The target was ureidoglycolate hydrolase from a fungus of the class Sordariomycetes, and its sequence may represent a single domain of the enzyme. The binder was a nanobody (VHH) of 113 residues, numbered here sequentially along the chain rather than by an antibody scheme.

Target sequence: MFTCASRALPRRLEAGVEREVFPVTVLERHPFTSQTFVPLRADPQSRYLVVVAPSLSPSAQDQQLPVPSSRPPGTIANRELPGRGLPDLKGLRAFIATTDQAVTYGAGTWHSPMVALGPADKAIDFFVFQFANEVSVEDCQEVLFGPSTVTIRLQPQSRASKL

Starting nanobody sequence: EVQLVESGGGVVQPGGSLRLSCVASRITSIGGTMAWYRQTPGNQRDWLATISRGGRSVYADSVKGRFTVSRDNAKNTVYLQMNSLRPEDTALYYCRDIDMFYWGQGTLVTVSS

The predicted pose of the binder on its target:
């Protein structure tokens, strides 16, 4: 079980429209492990932010990523080696999920650490299902960004229709 | 709830070194992303360095090559090693839990003759 304390997202006024923003500080992935997070013991109004990105093709810029010591069968040396490919930020996507939704990150999917949304005194508990090797560095890769380098702007919340 | 306590500040001559410590009181914050900031009077807090749960780090250009962030997860502690200190490094230094929105109380560093 994983407890994720809630936070309020910052708001920014841009061209007269107030938006919630999420500054992306780190993306992580597990080259050989899928992870499923199932919300448990949360306020029914609780929500969480899911941030994902696809991987770029392997390149010279990704040589610093730790590569697993064992090569899965059928991989091509250095071109399709699991654990290569930096996040493709052009394909970055963010979703708001509710407590009746689970999320599965496929093996090798870049994602933000879990972001529970709400007041600081609330939290979301998750069941986490995963298969991982015993070498955490090789099964968890991270890319860090400085402040304000990568920011997600969520859609403005529409005013409720008055009926 | 995380409580962050910085220590290691003091008075040092130009060219000297200091090592700051930030201790987290809760076990869950050991795994979090941590950062160091500094603030001079009348100014915003300036970001200096970030360290991930896995130990990877990134630095502001103003301190790259002089400052090193590190962590000791067994001690729930994040460090900032500051070398080749200059008078303009005089500031109140904060650690921050980026994931959980906590700031420490700050530790004062003074660089002067």
């Amino acid at each position: 079980m994983f407890t994720c304390a809630s936070r309020a997202l910052p708001r920014r006024l841009e061209a007269g429209v107030e938006r919630e923003v999420f500054p992306v500080t780190v993306l992580e992935r597990h080259p050989f492990t899928s992870q499923t997070f199932v919300p448990l013991r949360a306020d029914p109004q609780s929500r969480y932010l899911v941030v994902v990105a696809p991987s770029l093709s392997p390149s010279a810029q990704d040589q610093q990523l730790p590569v697993p010591s064992s090569r899965p069968p059928g991989t091509i040396a250095n071109r399709e080696l699991p654990g290569r490919g930096l996040p493709d930020l052009k394909g970055l996507r963010a979703f708001i999920a509710t407590t009746d939704q689970a999320v599965t990150y496929g093996a090798g999917t870049w994602h933000s650490p879990m972001v529970a949304l709400g007041p600081a005194d609330k939290a979301i508990d998750f069941f986490v299902f995963q298969f991982a090797n015993e070498v955490s560095v090789e099964d968890c890769q991270e890319v860090l960004f400085g402040p304000s380098t990568v920011t997600i702007r969520l859609q403005p919340q529409s005013r409720a229709s008055k009926l | 709830e995380v409580q962050l306590v910085e220590s290691g500040g003091g008075v040092v001559q130009p060219g000297g070194s200091l090592r700051l410590s930030c201790v987290a009181s809760r076990i869950t914050s050991i795994g979090g992303t941590m950062a160091w900031y500094r603030q001079t009077p009348g100014n915003q807090r300036d970001w200096l360095a970030t360290i991930s749960r896995g130990g990877r780090s990134v630095y502001a250009d103003s301190v790259k090559g002089r400052f090193t962030v590190s962590r000791d997860n067994a001690k729930n502690t994040v460090y900032l090693q500051m070398n080749s200190l200059r008078p303009e490094d005089t500031a109140l230094y904060y650690c921050r839990d980026i994931d959980m929105f906590y700031w420490g109380q700050g530790t004062l560093v003074t660089v002067s003759s």

The site combined strand and loop residues from distant parts of the target chain. One side comprised the N-terminal stretch A5 to P10, together with F22, P23, T25 and V26. The other comprised C140, E142 and the largely nonpolar run from L144 to P147. All structures and binding outcomes below were computed, and none has been tested by experiment.

In the starting model, the binder's CDR2 supplied most of the contacts. S52 and the backbone of G54 hydrogen-bonded to target E142, and R56 lay against the same glutamate. R53 formed a salt bridge with target E28, while S52 and V58 rested on L144. Framework residue W47 covered target G146 and P147, and I98 in CDR3 met T25. Each mutant was built on, and compared with, the best design up to that point, called the reference.

## F101N

F101N in the binder, when compared with the reference, produced roughly equivalent predicted binding. Neither the phenylalanine nor the asparagine at this CDR3 position made a stable contact with the target. Exchanging an aromatic ring for a small polar amide therefore seemed to matter little in this pose, and the starting design remained the reference.

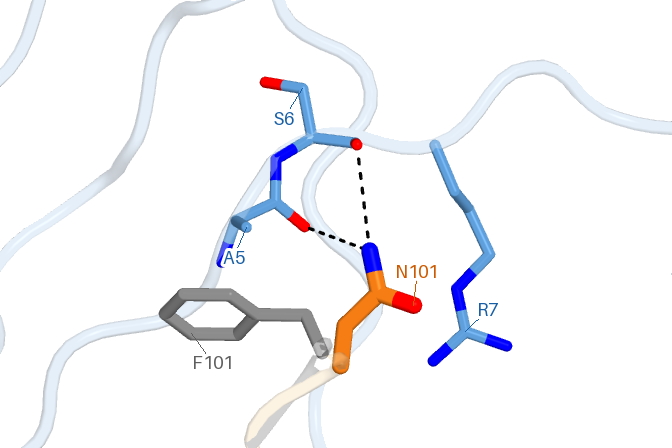
F101N near target A5, S6 and R7, with the old binder laid onto the new pose, the old side chain in gray, the new one in orange and target residues in blue. In every panel, a dashed line is a polar contact in that particular model; only those that persist from model to model count as bonds in the text.

## R53K and F101I

Following R53K and F101I, the binder was predicted to bind the target more weakly. R53 in CDR2 had paired with target E28, whereas F101 had lacked a lasting contact. The mutant could not be placed on the target with confidence, so its contacts were unknown. Lysine retains the charge of arginine but has less reach and fewer hydrogen-bond donors, which may have weakened the salt bridge, although the two mutations could not be separated. Both were discarded.

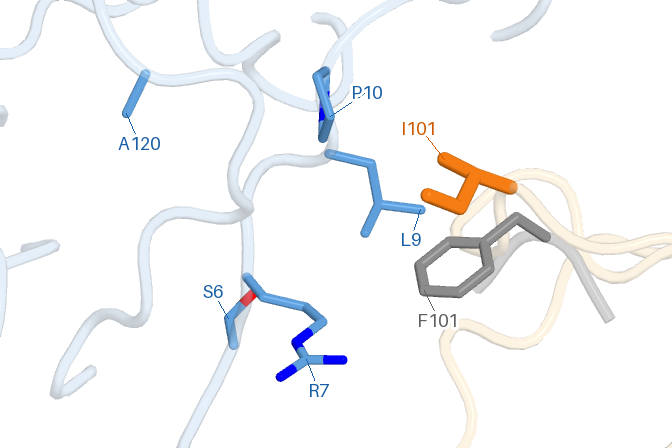
The F101I mutation, with target S6, R7, L9, P10 and A120.

## G54R

The CDR2 mutation G54R gave a predicted improvement on the reference. Glycine had offered target E142 only a backbone hydrogen bond, and in its place the arginine packed against both C140 and E142. A long side chain probably covered surface that glycine had left bare, and its positive charge would suit the neighbourhood of a glutamate, though no salt bridge was assigned. This mutant became the reference.

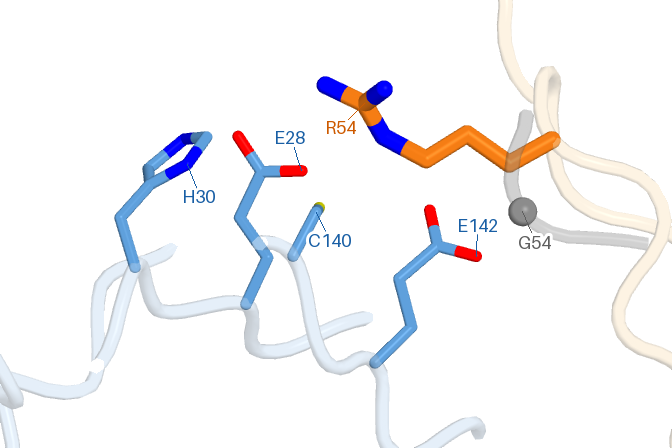
G54R, with target E28, H30, C140 and E142.

## D99I

Relative to the new reference, D99I produced looser predicted binding. The CDR3 aspartate had only grazed target L9 and P10. The isoleucine formed a backbone hydrogen bond to target R7, and binder F101 gained packing against F22 and P23. These apparent gains did not explain the decline, and they showed that added contacts need not make a better modelled interface. D99 was retained.

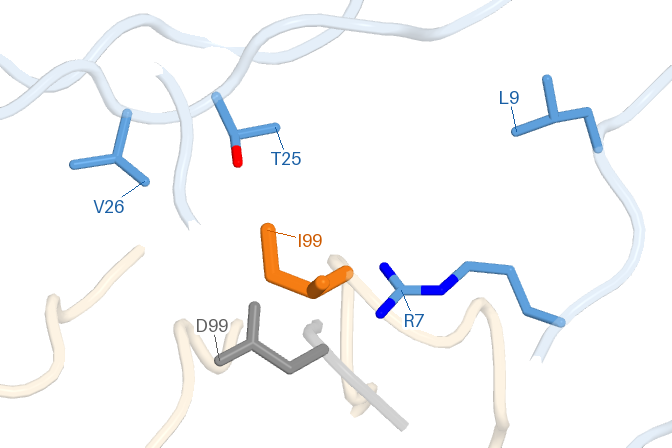
D99I, with target R7, L9, T25 and V26.

## F101I

With F101I alone, the binder was expected to hold the target more weakly. In the reference carrying R54, the F101 ring lay against target R11 and R12. Isoleucine kept no consistent contact, and the binder's pose shifted. A flat ring can lie along arginine side chains in a way that a branched aliphatic group cannot, which may account for the loss. The position thus appeared to matter once it was engaged, unlike in the starting design, where asparagine had been tolerated. The reference was unchanged.

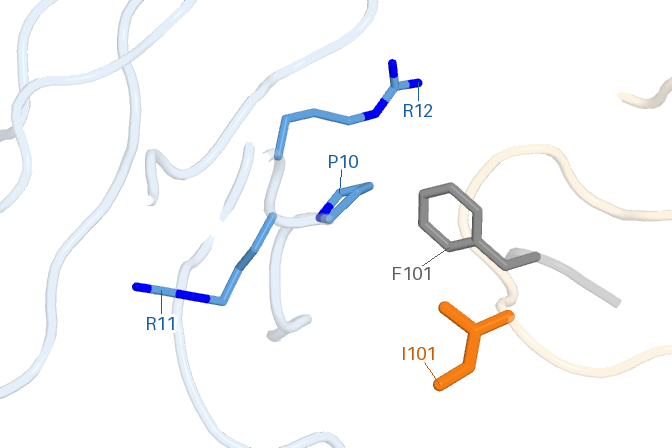
F101I, with target P10, R11 and R12.

## S52L and R56Y

The CDR2 pair S52L and R56Y was a large predicted regression from the reference. S52 had hydrogen-bonded to target E142 and packed on L144, while R56 had rested against E142. No reliable pose emerged for the mutant. Leucine cannot form the serine's side-chain hydrogen bond, and tyrosine lacks the arginine's charge, so together they plausibly left the glutamate poorly accommodated. Neither mutation was kept.

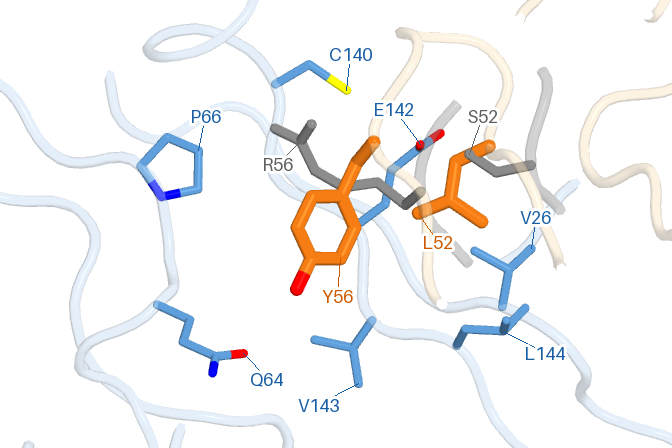
R56Y and S52L, with target V26, Q64, P66, C140, E142, V143 and L144.

## D99N and F101L

D99N and F101L in CDR3 together produced looser modelled binding than the reference. Position 99 exchanged a marginal contact with target L9 and P10 for an equally marginal one with R7. The packing of F101 on target R11 and R12 gave way to a leucine that merely brushed A8. Loss of the ring was a plausible cause, consistent with F101I, but removal of the aspartate's charge may also have contributed. The pair was dropped.

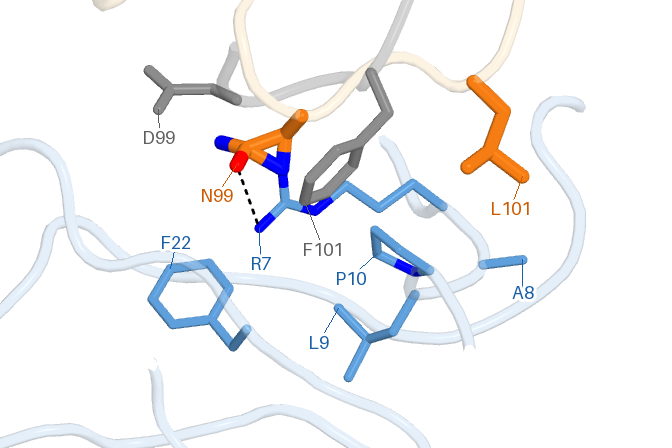
F101L and D99N near target R7, A8, L9, P10 and F22, with the old binder laid onto the new pose.

## T33L and V58L

Following T33L and V58L, the binder was predicted to bind more strongly. In CDR1, T33 had scarcely reached target T25 and V26, whereas L33 packed against both. In CDR2, V58 had contacted target L144 alone, and L58 extended to F145. Binder T50 and S52 meanwhile lost their packing on L144.

Both mutations replaced a short, β-branched side chain with a longer nonpolar one, which probably fitted these largely hydrophobic patches more closely. Their individual contributions were not resolved, and both joined R54 in the new reference.

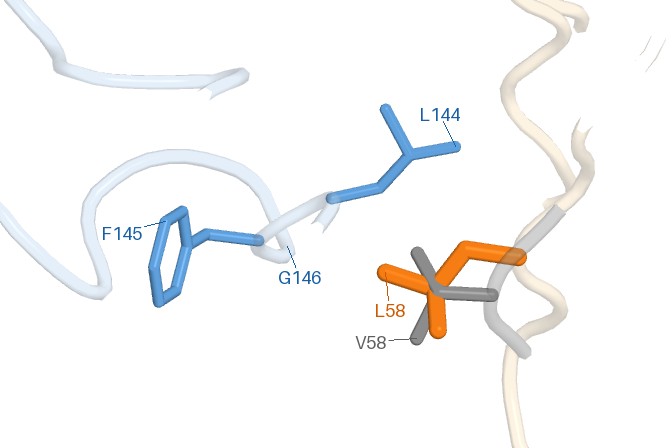
The V58L mutation, with target L144, F145 and G146.

## T50I and S52N

Combining T50I and S52N in CDR2 led to a marked regression in predicted binding. T50 had been at the edge of contact with target L144, and I50 instead packed on P147. N52 preserved a hydrogen bond to target E142, and binder W103 gained a contact with E14. However, R54 and R56 both lost their packing on E142. The bulkier residues may have displaced the loop from the glutamate, and retaining a hydrogen bond at position 52 was evidently insufficient. The reference stood.

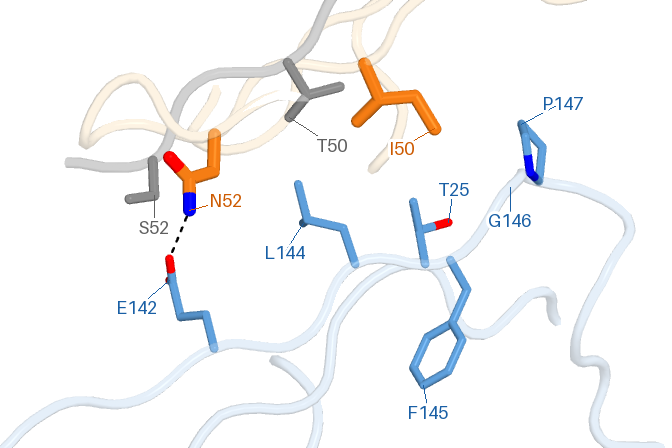
T50I and S52N, with target T25, E142, L144, F145, G146 and P147.

## S52D

S52D, when compared with the reference, produced far looser predicted binding. The serine had hydrogen-bonded to target E142, and with aspartate the model no longer settled on a trustworthy pose. Placing one carboxylate beside another would be expected to replace that bond with repulsion. Along with the leucine and asparagine mutants, each of which had carried a second mutation, this suggested a need for a small, neutral hydrogen-bond donor. S52 was kept.

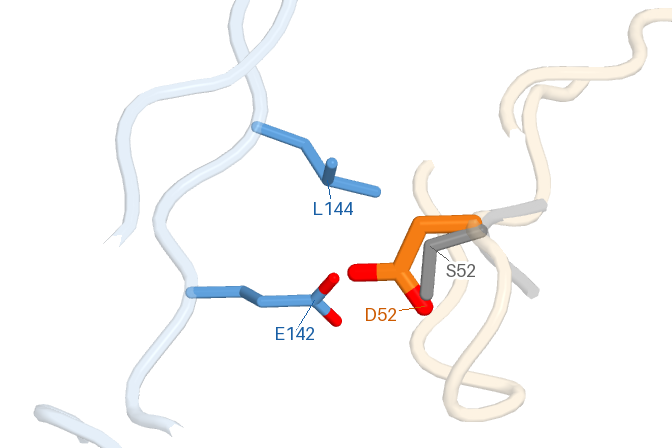
S52D near target E142 and L144, with the mutant laid onto the earlier design's pose.

## L33K and F101L

After L33K and F101L, the binder was predicted to bind much more weakly. K33 still packed on target T25 and V26, but it brought a charge to a patch that leucine had covered with a purely nonpolar group. F101, which in this reference lay on target R7 and P10, became a leucine that again only skimmed A8. The cost of partly burying a charge and the loss of the ring could both have contributed, and neither mutation was adopted.

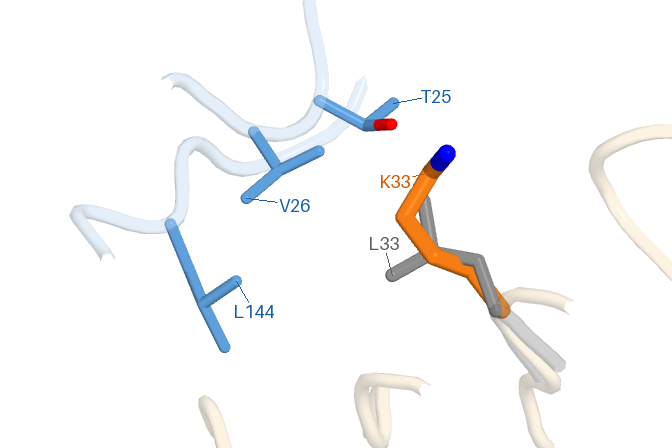
The L33K mutation, with target T25, V26 and L144.

## R56K and S57A

The CDR2 mutations R56K and S57A gave essentially no predicted change from the reference. K56 maintained the arginine's packing on target E142 and also reached L144. Position 57 made only slight contact with L144, whether as serine or alanine. A flexible, positively charged side chain at 56 thus seemed adequate in either form, and the reference was retained.

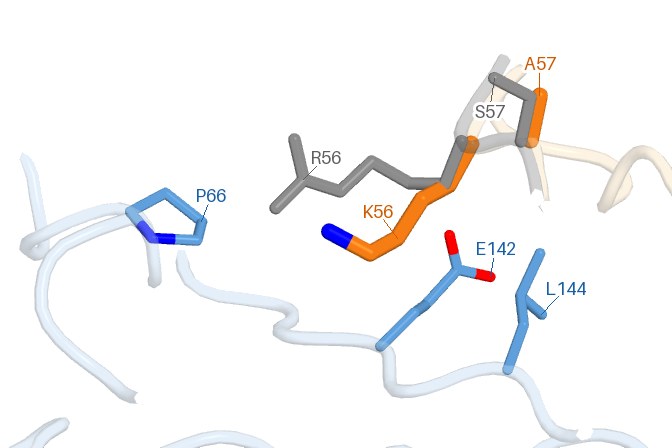
R56K and S57A, with target P66, E142 and L144.

## R56F

R56F in the binder produced looser computed binding than the reference. Phenylalanine packed against target E142 just as arginine had, so the identity of the contact did not account for the difference. Since lysine had been tolerated and tyrosine had appeared in a much weaker double mutant, the likely explanation was that a cation suited this acidic neighbour better than a ring did. R56 remained in place.

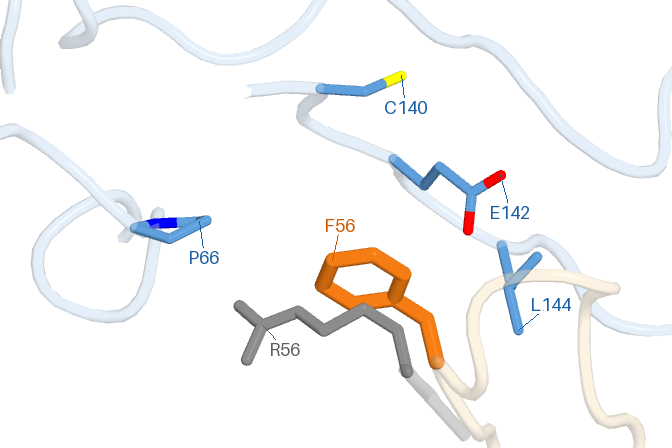
R56F, with target P66, C140, E142 and L144.

## L58F and F101K

Following L58F and F101K, the binder was expected to bind far more weakly. L58 had packed on target L144 and F145, and F101 on R7 and P10, but the mutant's pose was too uncertain to assign contacts. A rigid ring at 58 may have been too bulky, and a lysine at 101 may have been repelled by target R7. Neither possibility was tested alone, and both mutations were discarded.

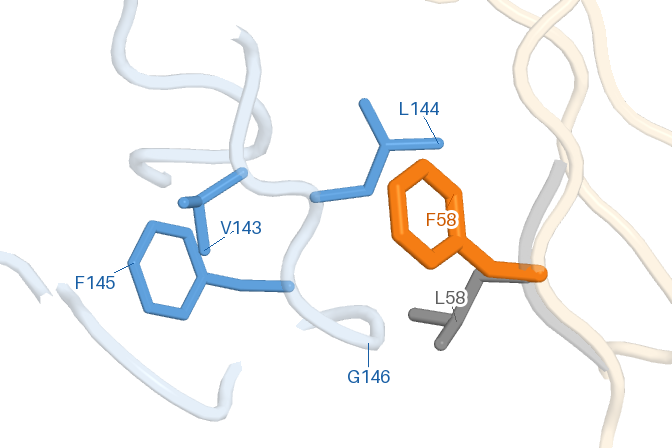
L58F near target V143, L144, F145 and G146, with the mutant laid onto the earlier design's pose.

## R96K and I98E

The CDR3 pair R96K and I98E was a predicted improvement on the reference. Position 96 had no persistent target contact as either arginine or lysine. I98 had packed on target T25, whereas E98 hardly touched it. Elsewhere, binder F101 gained packing on target L9, F22 and P23, and R56 lost its contact with E142.

The benefit was therefore probably indirect, with the altered loop seating F101 more fully on a nonpolar patch. This remained uncertain, because D99I had also brought F101 to F22 and P23 yet fared worse. Both mutations were carried forward, without either being individually credited.

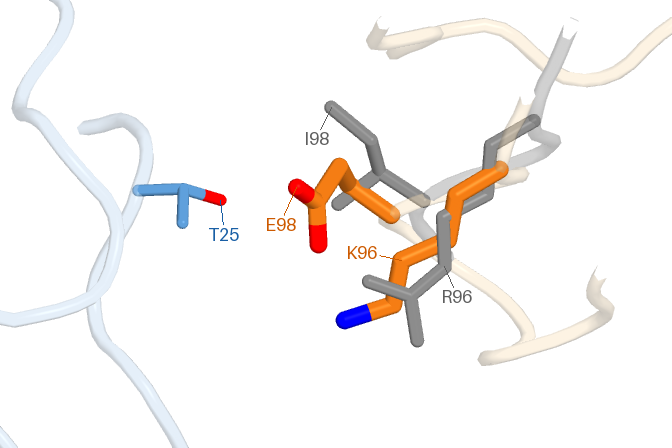
I98E and R96K, with target T25.

## The final design and the demands of the site

The best design overall carried T33L, G54R, V58L, R96K and I98E. Its interface was modelled with confidence, and its predicted binding was far better than that of the starting nanobody.

Final nanobody sequence: EVQLVESGGGVVQPGGSLRLSCVASRITSIGGLMAWYRQTPGNQRDWLATISRRGRSLYADSVKGRFTVSRDNAKNTVYLQMNSLRPEDTALYYCKDEDMFYWGQGTLVTVSS

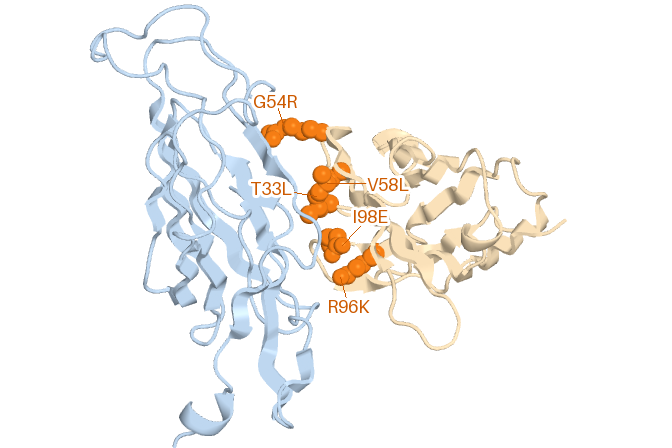
The whole final complex, with the target in pale blue, the binder in pale orange and the side chains that differ from the start as orange spheres.

The predictions favoured a binder with a precise polar contact flanked by nonpolar packing. Target E142 was best met by a small hydrogen-bond donor, serine, at binder position 52, with arginine at 54 lying on C140. Position 56 preferred a positive side chain to an aromatic one, although its direct contact was absent from the final model. Leucines at 33 and 58, introduced together, covered target T25 and V26, and L144 and F145, respectively. The framework aromatics Y37 and W47, which were never varied, lay on target P147, with W47 also covering G146.

In CDR3, the predictions favoured keeping phenylalanine at 101, where it ultimately packed on target R7, L9, P10, F22 and P23. Beside it, the backbone of D99 hydrogen-bonded to R7 and M100 packed against the same residue. The clearest changes to avoid were an acid at 52, phenylalanine at 56, isoleucine at 99 and removal of the ring at 101 once it was engaged. On the less direct evidence of double mutants, the predictions also disfavoured added bulk at 50 and 52, lysine at 33 or 53, and a side chain larger than leucine at 58.